# Designing a nanobody against a mercuric transport protein

The target is the periplasmic component of a mercuric transport protein from Candidatus Thioglobus sp., possibly a single domain of it.

Target sequence: MLCMMLLVGGSAVALEKLKMVSLAVPTMNCAMCPITVSKSLMNIPGVQIVDAQLEEGIVQVSFNDQVTGIDAMTYATKMAGYPSYLIKE

Starting nanobody sequence: QVQLQESGGGLVQSGGSLRLSCAASRNISDWIVLGWYRQAPGNQRELVASILGDDSIKYVDSVKGRFTISRDIAENTVYLQMNSLNPEDTAVYYCKGAELSEDTAYRYWGKGTQVTVSS

This is the structural model for those sequences.
């Protein structure tokens, strides 16, 4: 029985360009809120770093845009009870 | 094109007070994050105070009890009342806001106003 060998470029992760976005989370107003928001985002495959900034009402997310995107992030925080919005300049 | 214009900065003696104003060029009722930041020479810009979309207010520890953030929606203006000023409060103060339009929050910064506190 012949198995098809897939070449997996393990080092390709280091070559992929991570994207970073900021999400406004206007209801993140309590000490536990950043924990819940961060957990909802960290559960998304492709999200690598989450920095929830309680006093600023924002969360910064670093992610692989070939795996996930903004809609998944805003949906996840909304389902956790914290609607979020992409920040643009 | 949205503009934020700070005013009210200047030179004040230690222990004095200043009131900063930030006038927006359009209605701020849809703005979900409003804040004041400051940057002293050689430092990174840091948050001072914010108003979140649920009207909750946050302050950094170094200004609690001395500074008050507020807004006047009718005048499209955000304020920072600064009391009991000391030389460590010397910085350029910037206004920031995020306006919600559909599913996107558009962020705007003011040009800054200098606050200098002499001993």
């Amino acid at each position: 029985m012949l198995c098809m060998m897939l070449l997996v470029g393990g080092s390709a992760v280091a070559l992929e360009k991570l994207k970073m976005v900021s999400l406004a989370v206007p209801t993140m107003n309590c000490a536990m809120c950043p924990i819940t928001v961060s957990k909802s985002l960290m559960n998304i495959p492709g999200v690598q770093i989450v920095d929830a900034q309680l006093e600023e009402g924002i969360v910064q997310v670093s992610f692989n845009d070939q795996v996930t995107g903004i809609d998944a992030m805003t949906y996840a925080t909304k389902m956790a009870g914290y609607p979020s919005y992409l920040i643009k300049e | 094109q949205v503009q934020l214009q700070e005013s009210g900065g200047g030179l004040v003696q230690s222990g004095g007070s200043l009131r900063l104003s930030c006038a927006a060029s359009r209605n701020i009722s849809d703005w979900i994050v409003l804040g004041w930041y400051r940057q002293a020479p050689g430092n990174q810009r840091e948050l001072v105070a914010s108003i979140l979309g649920d009207d909750s207010i946050k302050y950094v520890d170094s200004v609690k009890g001395r500074f008050t953030i507020s807004r006047d929606i009718a005048e499209n203006t955000v304020y920072l009342q600064m009391n009991s000023l000391n030389p460590e409060d010397t910085a350029v103060y910037y206004c920031k806001g995020a306006e919600l339009s559909e599913d996107t929050a558009y962020r705007y910064w003011g040009k800054g106003t200098q606050v200098t506190v002499s001993s």

The site on the target spans strand residues (Ser22, Ala24, Gly57, Ile58 and Tyr85 to Lys88), a helical stretch (Leu54 to Glu56) and loop residues (Pro26, Met28, Asn29 and Glu89). Numbering is sequential along each chain, not by an antibody scheme.

Every structure and effect here comes from computer prediction of the interface, not from measurement. Each design changes the template, meaning the best nanobody so far, and is compared with it.

## Design 1: S56R

Q: Does S56R sacrifice predicted binding strength?

A: Yes, predicted strength falls. The binder's Ser56, in CDR2, only grazes target Asn29. Arginine is far longer and positively charged, and with it the complex cannot be modelled confidently, so the contacts offer no explanation. The template stays as it is.

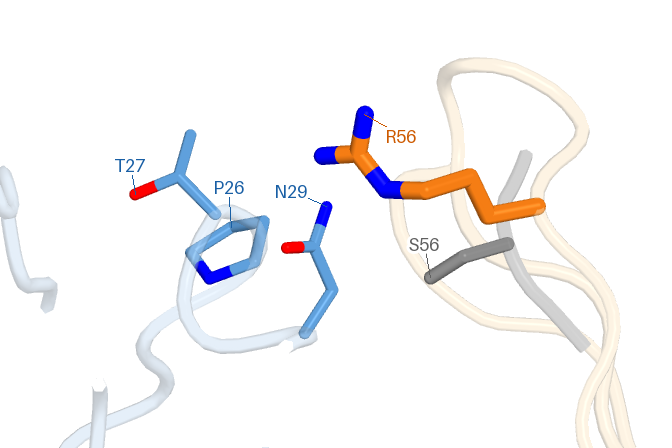
S56R near target Pro26, Thr27 and Asn29, with the old side chain gray, the new one orange and target residues blue. Each close-up shows one of several predicted models, with close polar atoms joined by dashes; some don't hold up in repeat predictions, and the text doesn't count them.

## Design 2: A105P

Q: Does A105P strengthen or weaken the modelled complex?

A: It weakens it greatly, leaving no reliable pose. Ala105 in CDR3 forms backbone hydrogen bonds with target Leu86 and Lys88 and rests against target Ile87. Proline lacks an amide hydrogen and restricts the backbone, so it probably disrupts this strand-like pairing. Ala105 stays.

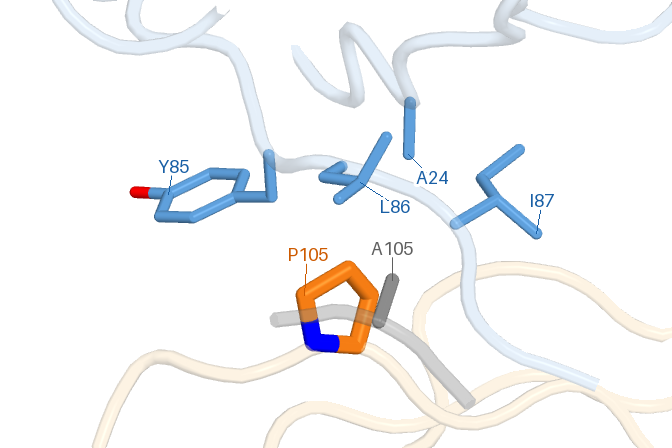
A105P near target Ala24, Tyr85, Leu86 and Ile87.

## Design 3: K58T + R107Q

Q: Is the K58T + R107Q variant a weaker or stronger partner for the target?

A: Much weaker, by prediction, with an uncertain pose. Lys58 in CDR2 hydrogen-bonds to the backbone of target Asn29 and packs against that residue and target Glu55. Arg107 in CDR3 lies against target Ile87, pairs its backbone with target Lys88 and forms a salt bridge with target Glu89. Both replacements are shorter and neutral, and either could be responsible. Neither is kept.

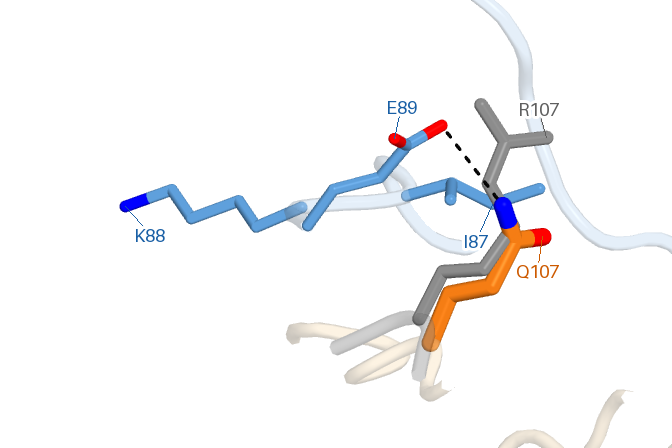
R107Q near target Ile87, Lys88 and Glu89.

## Design 4: G53L

Q: In which direction does G53L shift predicted affinity?

A: Downward; affinity likely drops. Gly53 in CDR2 just brushes target Pro26, and the leucine variant has no dependable pose. There may be little room for a side chain, or the loop may need glycine's flexibility. Gly53 stays.

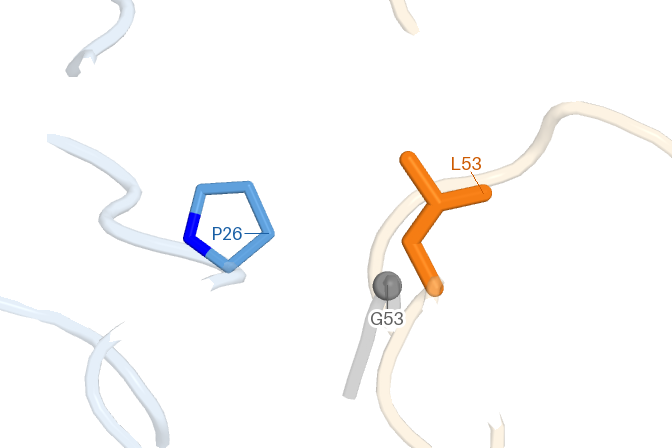
G53L beside target Pro26.

## Design 5: L52V + G53R

Q: Does L52V + G53R cost predicted binding strength?

A: Yes, a great deal, and the binder's placement becomes uncertain. Leu52 in CDR2 packs against target Asn29 and Gly57. Valine shortens that reach, while arginine again puts bulk where glycine was. The two effects cannot be separated, and both changes are dropped.

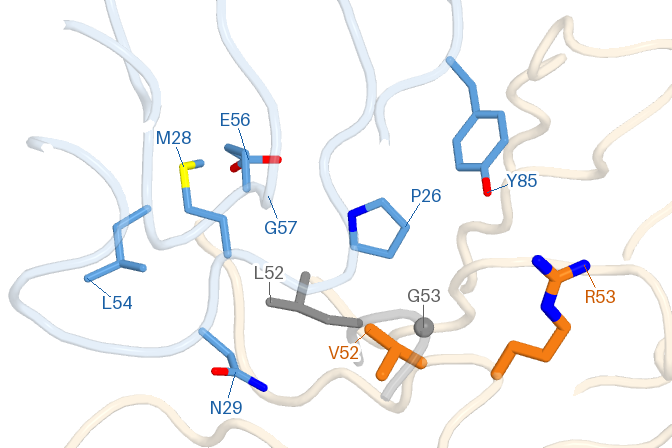
L52V + G53R near target Pro26, Asn29, Leu54, Glu56 and Gly57.

## Design 6: S56T + D103N

Q: Does S56T + D103N strengthen or weaken the modelled complex?

A: It weakens it. The binder's Thr56 packs against target Asn29, which serine only grazed. In CDR3, Asn103 skims target Tyr85 and Leu86 just as aspartate did, but without the charge. These contacts do not explain the decline or say which change causes it. The template is unchanged.

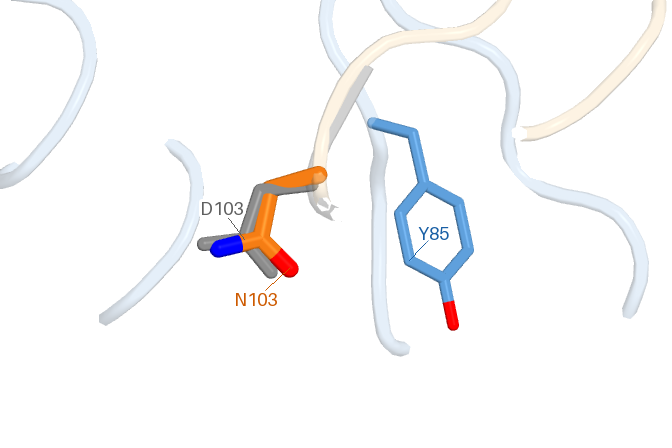
D103N beside target Tyr85.

## Design 7: K58E

Q: Is the K58E variant a weaker or stronger partner?

A: Far weaker, the prediction suggests, with no trustworthy pose. Glutamate cannot donate the hydrogen bond that the binder's lysine gives to the backbone of target Asn29. It also brings negative charge toward target Glu55, so repulsion may contribute. The change is discarded.

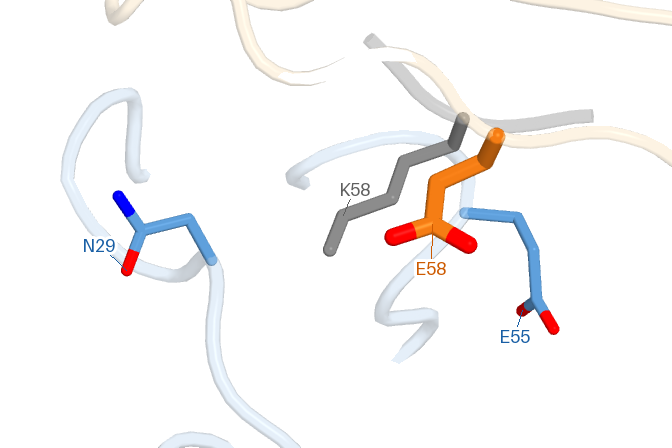
K58E near target Asn29 and Glu55.

## Design 8: L100Y

Q: Which way does L100Y move predicted affinity?

A: Sharply downward. Leu100 in CDR3 packs against target Tyr85, whereas the tyrosine variant finds no convincing pose. Two aromatic rings can stack well, but the larger, more rigid side chain may not fit where leucine does. Leu100 stays.

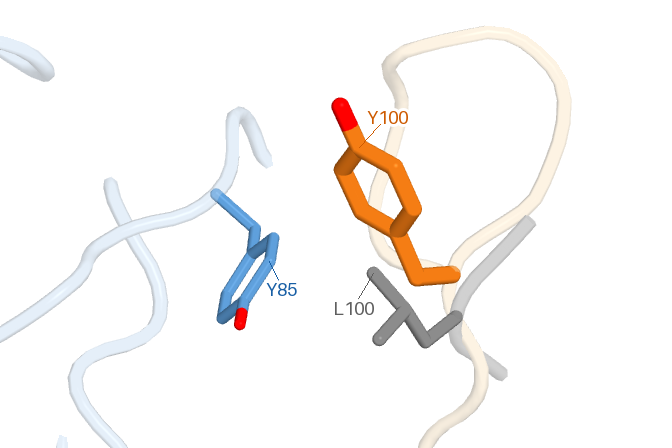
L100Y beside target Tyr85.

## Design 9: S56R + K58Y

Q: Does S56R + K58Y sacrifice predicted binding strength?

A: No, predicted strength improves. The binder's Arg56 packs against target Asn29, which serine scarcely reached, and hydrogen-bonds to the backbone of target Met28. Tyr58 keeps lysine's packing on target Glu55 but gives up its contacts with target Asn29. Elsewhere, the binder's Leu52 stops packing on Asn29, its Asp54 loses a hydrogen bond to it, and Ile32 in CDR1 leaves target Pro26.

S56R alone fared worse, so its effect seems to depend on its neighbor: tyrosine may free the space by target Asn29 for arginine. K58Y is not tested alone. The pair becomes the new template.

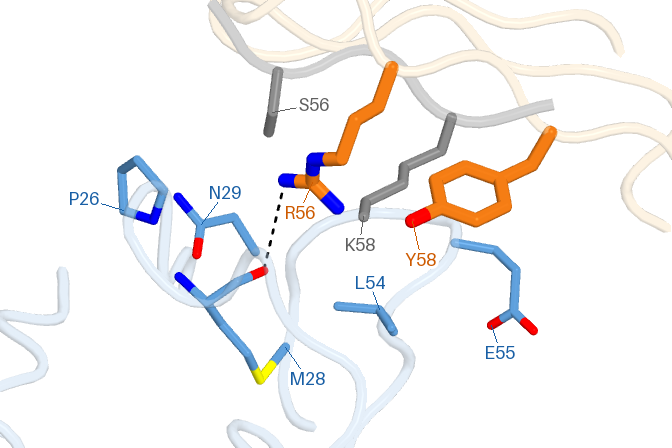
S56R + K58Y near target Pro26, Met28, Asn29, Leu54 and Glu55.

## Design 10: Y58R

Q: Does Y58R strengthen or weaken the modelled complex?

A: It weakens it severely, and no clear pose emerges. The binder gives up the ring that lies against target Glu55. Arginine might seem a natural partner for glutamate, but positive charge is evidently not enough, and it may compete with the binder's nearby Arg56. Tyr58 stays.

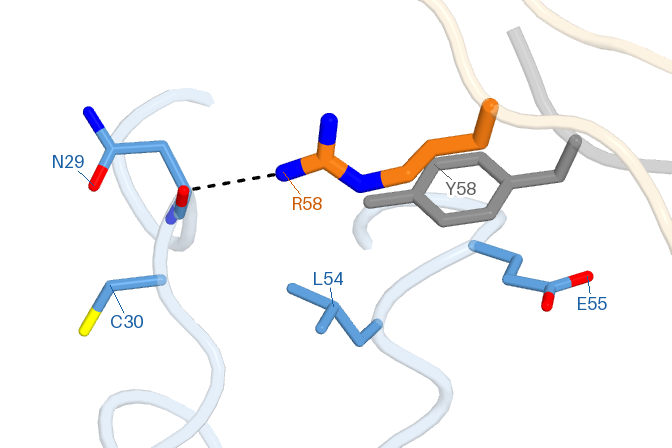
Y58R near target Asn29, Cys30, Leu54 and Glu55.

## Design 11: A105G

Q: Is the A105G variant a weaker or stronger partner?

A: Weaker, as modelled. Glycine keeps the backbone hydrogen bonds to target Leu86 and Lys88 but loses alanine's packing on target Ile87. The binder's Arg107 loses its backbone bond to target Lys88, and framework residues Tyr37 and Leu47 stop packing on target Glu56.

New contacts, from the binder's Asp103 to target Tyr85 and from Arg107 to target Ser22, do not compensate. Taken with the proline result, this suggests that the position needs both a free backbone amide and a side chain to meet target Ile87. Ala105 stays.

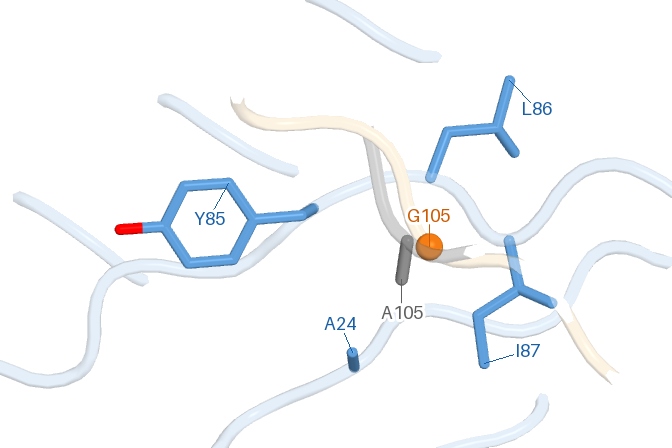
A105G near target Ala24, Tyr85, Leu86 and Ile87.

## Design 12: R56T

Q: In which direction does R56T shift predicted affinity?

A: Downward. The binder's Arg56 reaches the backbone of target Met28 and packs on target Asn29, while threonine makes only a glancing contact with Asn29. The binder regains Ile32 packing on target Pro26 and the Asp54 hydrogen bond to target Asn29, yet these fall short. With Tyr58 present, arginine's reach appears useful, and it is retained.

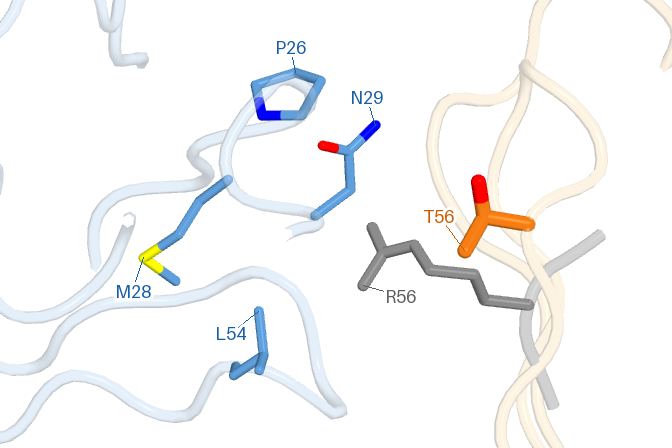
R56T near target Pro26, Met28, Asn29 and Leu54.

## Design 13: T104V

Q: Does T104V sacrifice predicted binding strength?

A: No, predicted strength is about the same. Thr104 in CDR3 packs on target Lys88. Valine, similar in shape but without the hydroxyl, lightly touches target Tyr85, Leu86 and Lys88. Neither the hydroxyl nor the closer packing seems essential. The template keeps threonine.

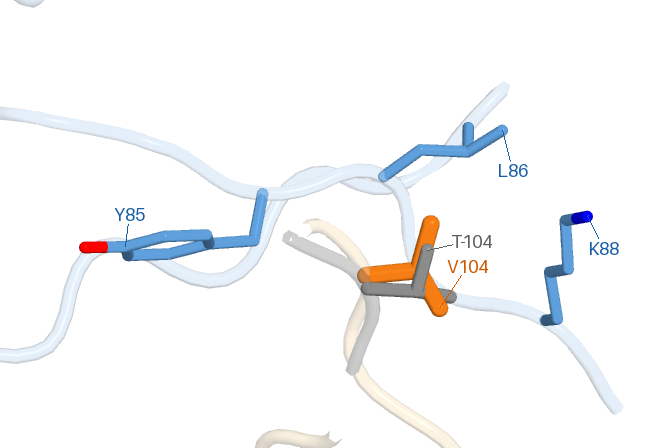
T104V near target Tyr85, Leu86 and Lys88.

## Design 14: L52M

Q: Does L52M strengthen or weaken the modelled complex?

A: It does neither to any clear degree. In this template the binder's Leu52 packs on target Glu56, and methionine packs on target Gly57 instead. One aliphatic side chain of similar size replaces another, apparently an even trade. Leucine is carried forward.

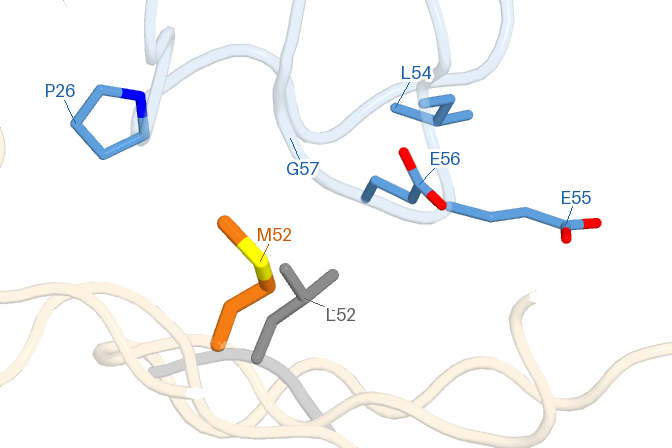
L52M near target Pro26, Leu54, Glu55, Glu56 and Gly57.

## Design 15: A98L

Q: Is the A98L variant a weaker or stronger partner?

A: Stronger, the prediction indicates. Ala98 in CDR3 has no consistent contact with the target, but leucine reaches target Ile87. The binder's Ile32 also returns to target Pro26. Burying more nonpolar surface against the target's strand is a plausible source of the gain. A98L joins the template.

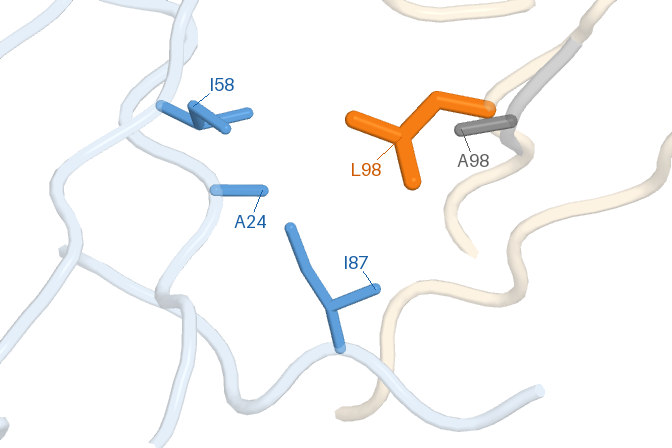
A98L near target Ala24, Ile58 and Ile87.

## Design 16: L52F

Q: Which way does L52F move predicted affinity?

A: Upward; affinity likely rises. In the current template the binder's Leu52 only skims target Leu54, Glu55 and Gly57. Phenylalanine packs against target Glu55, Glu56 and Gly57, so its broad, flat ring probably covers this surface better than leucine or methionine can. The gain comes even though the binder's Arg56 loses its hydrogen bond to target Met28. L52F joins the template.

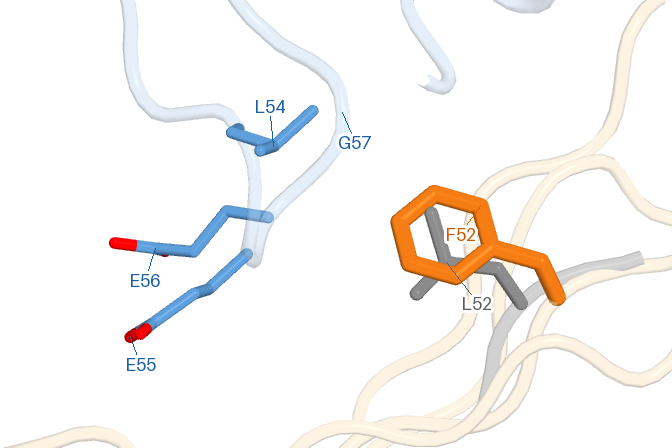
L52F near target Leu54, Glu55, Glu56 and Gly57.

## Design 17: R56N

Q: Does R56N sacrifice predicted binding strength?

A: Yes, predicted strength declines. The binder's Arg56 still packs on target Asn29, which the shorter asparagine hardly reaches. Since the bond to target Met28 is already gone, arginine's length or charge seems to matter in its own right. Arg56 stays.

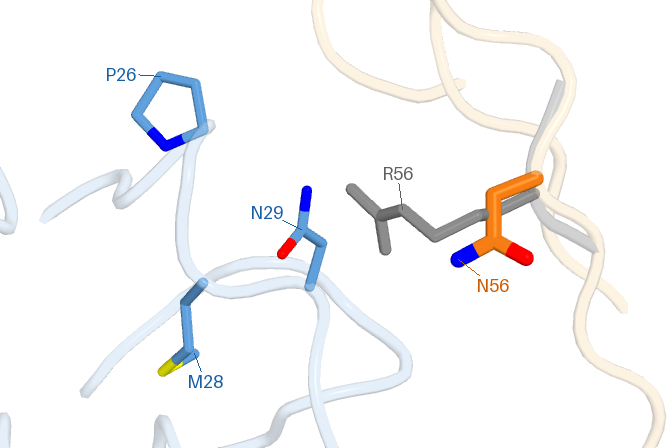
R56N near target Pro26, Met28 and Asn29.

## What this target wants from a binder

The best nanobody is design 16, carrying L52F + S56R + K58Y + A98L. It is predicted to bind far better than the starting sequence, and its interface is modelled with confidence.

Final sequence: QVQLQESGGGLVQSGGSLRLSCAASRNISDWIVLGWYRQAPGNQRELVASIFGDDRIYYVDSVKGRFTISRDIAENTVYLQMNSLNPEDTAVYYCKGLELSEDTAYRYWGKGTQVTVSS

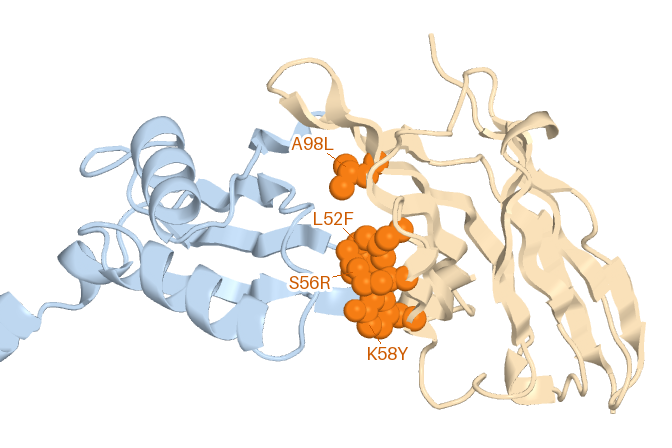
The whole final complex, with the target pale blue, the binder pale orange and side chains that differ from the start as orange spheres.

Along the target's strand from Tyr85 to Lys88, the predictions favor a CDR3 that combines backbone pairing with nonpolar packing. Alanine at binder position 105 supplies both. Leucine at 98 meets target Ile87, and leucine at 100 meets target Tyr85. The binder's Thr104 and Tyr106 lie against target Lys88, with valine tolerated at 104. Arg107 adds a backbone bond and a salt bridge to target Glu89, though it is never changed alone.

Around target Glu55 to Gly57, the predictions favor aromatic rings at binder positions 52 and 58, despite the acidic surface. Framework residues Tyr37, Leu47 and Ser50 also contact the two glutamates, and the binder's Ile32 rests on target Pro26, but none of these is varied. Arginine at binder position 56 reaches target Asn29 and is favored when Tyr58 accompanies it.

The predictions argue against proline or glycine at binder position 105, tyrosine at 100, bulky side chains at 53, and glutamate or arginine at 58. They also disfavor threonine or asparagine at 56 once Tyr58 is in place, and arginine at 56 alongside the original Lys58.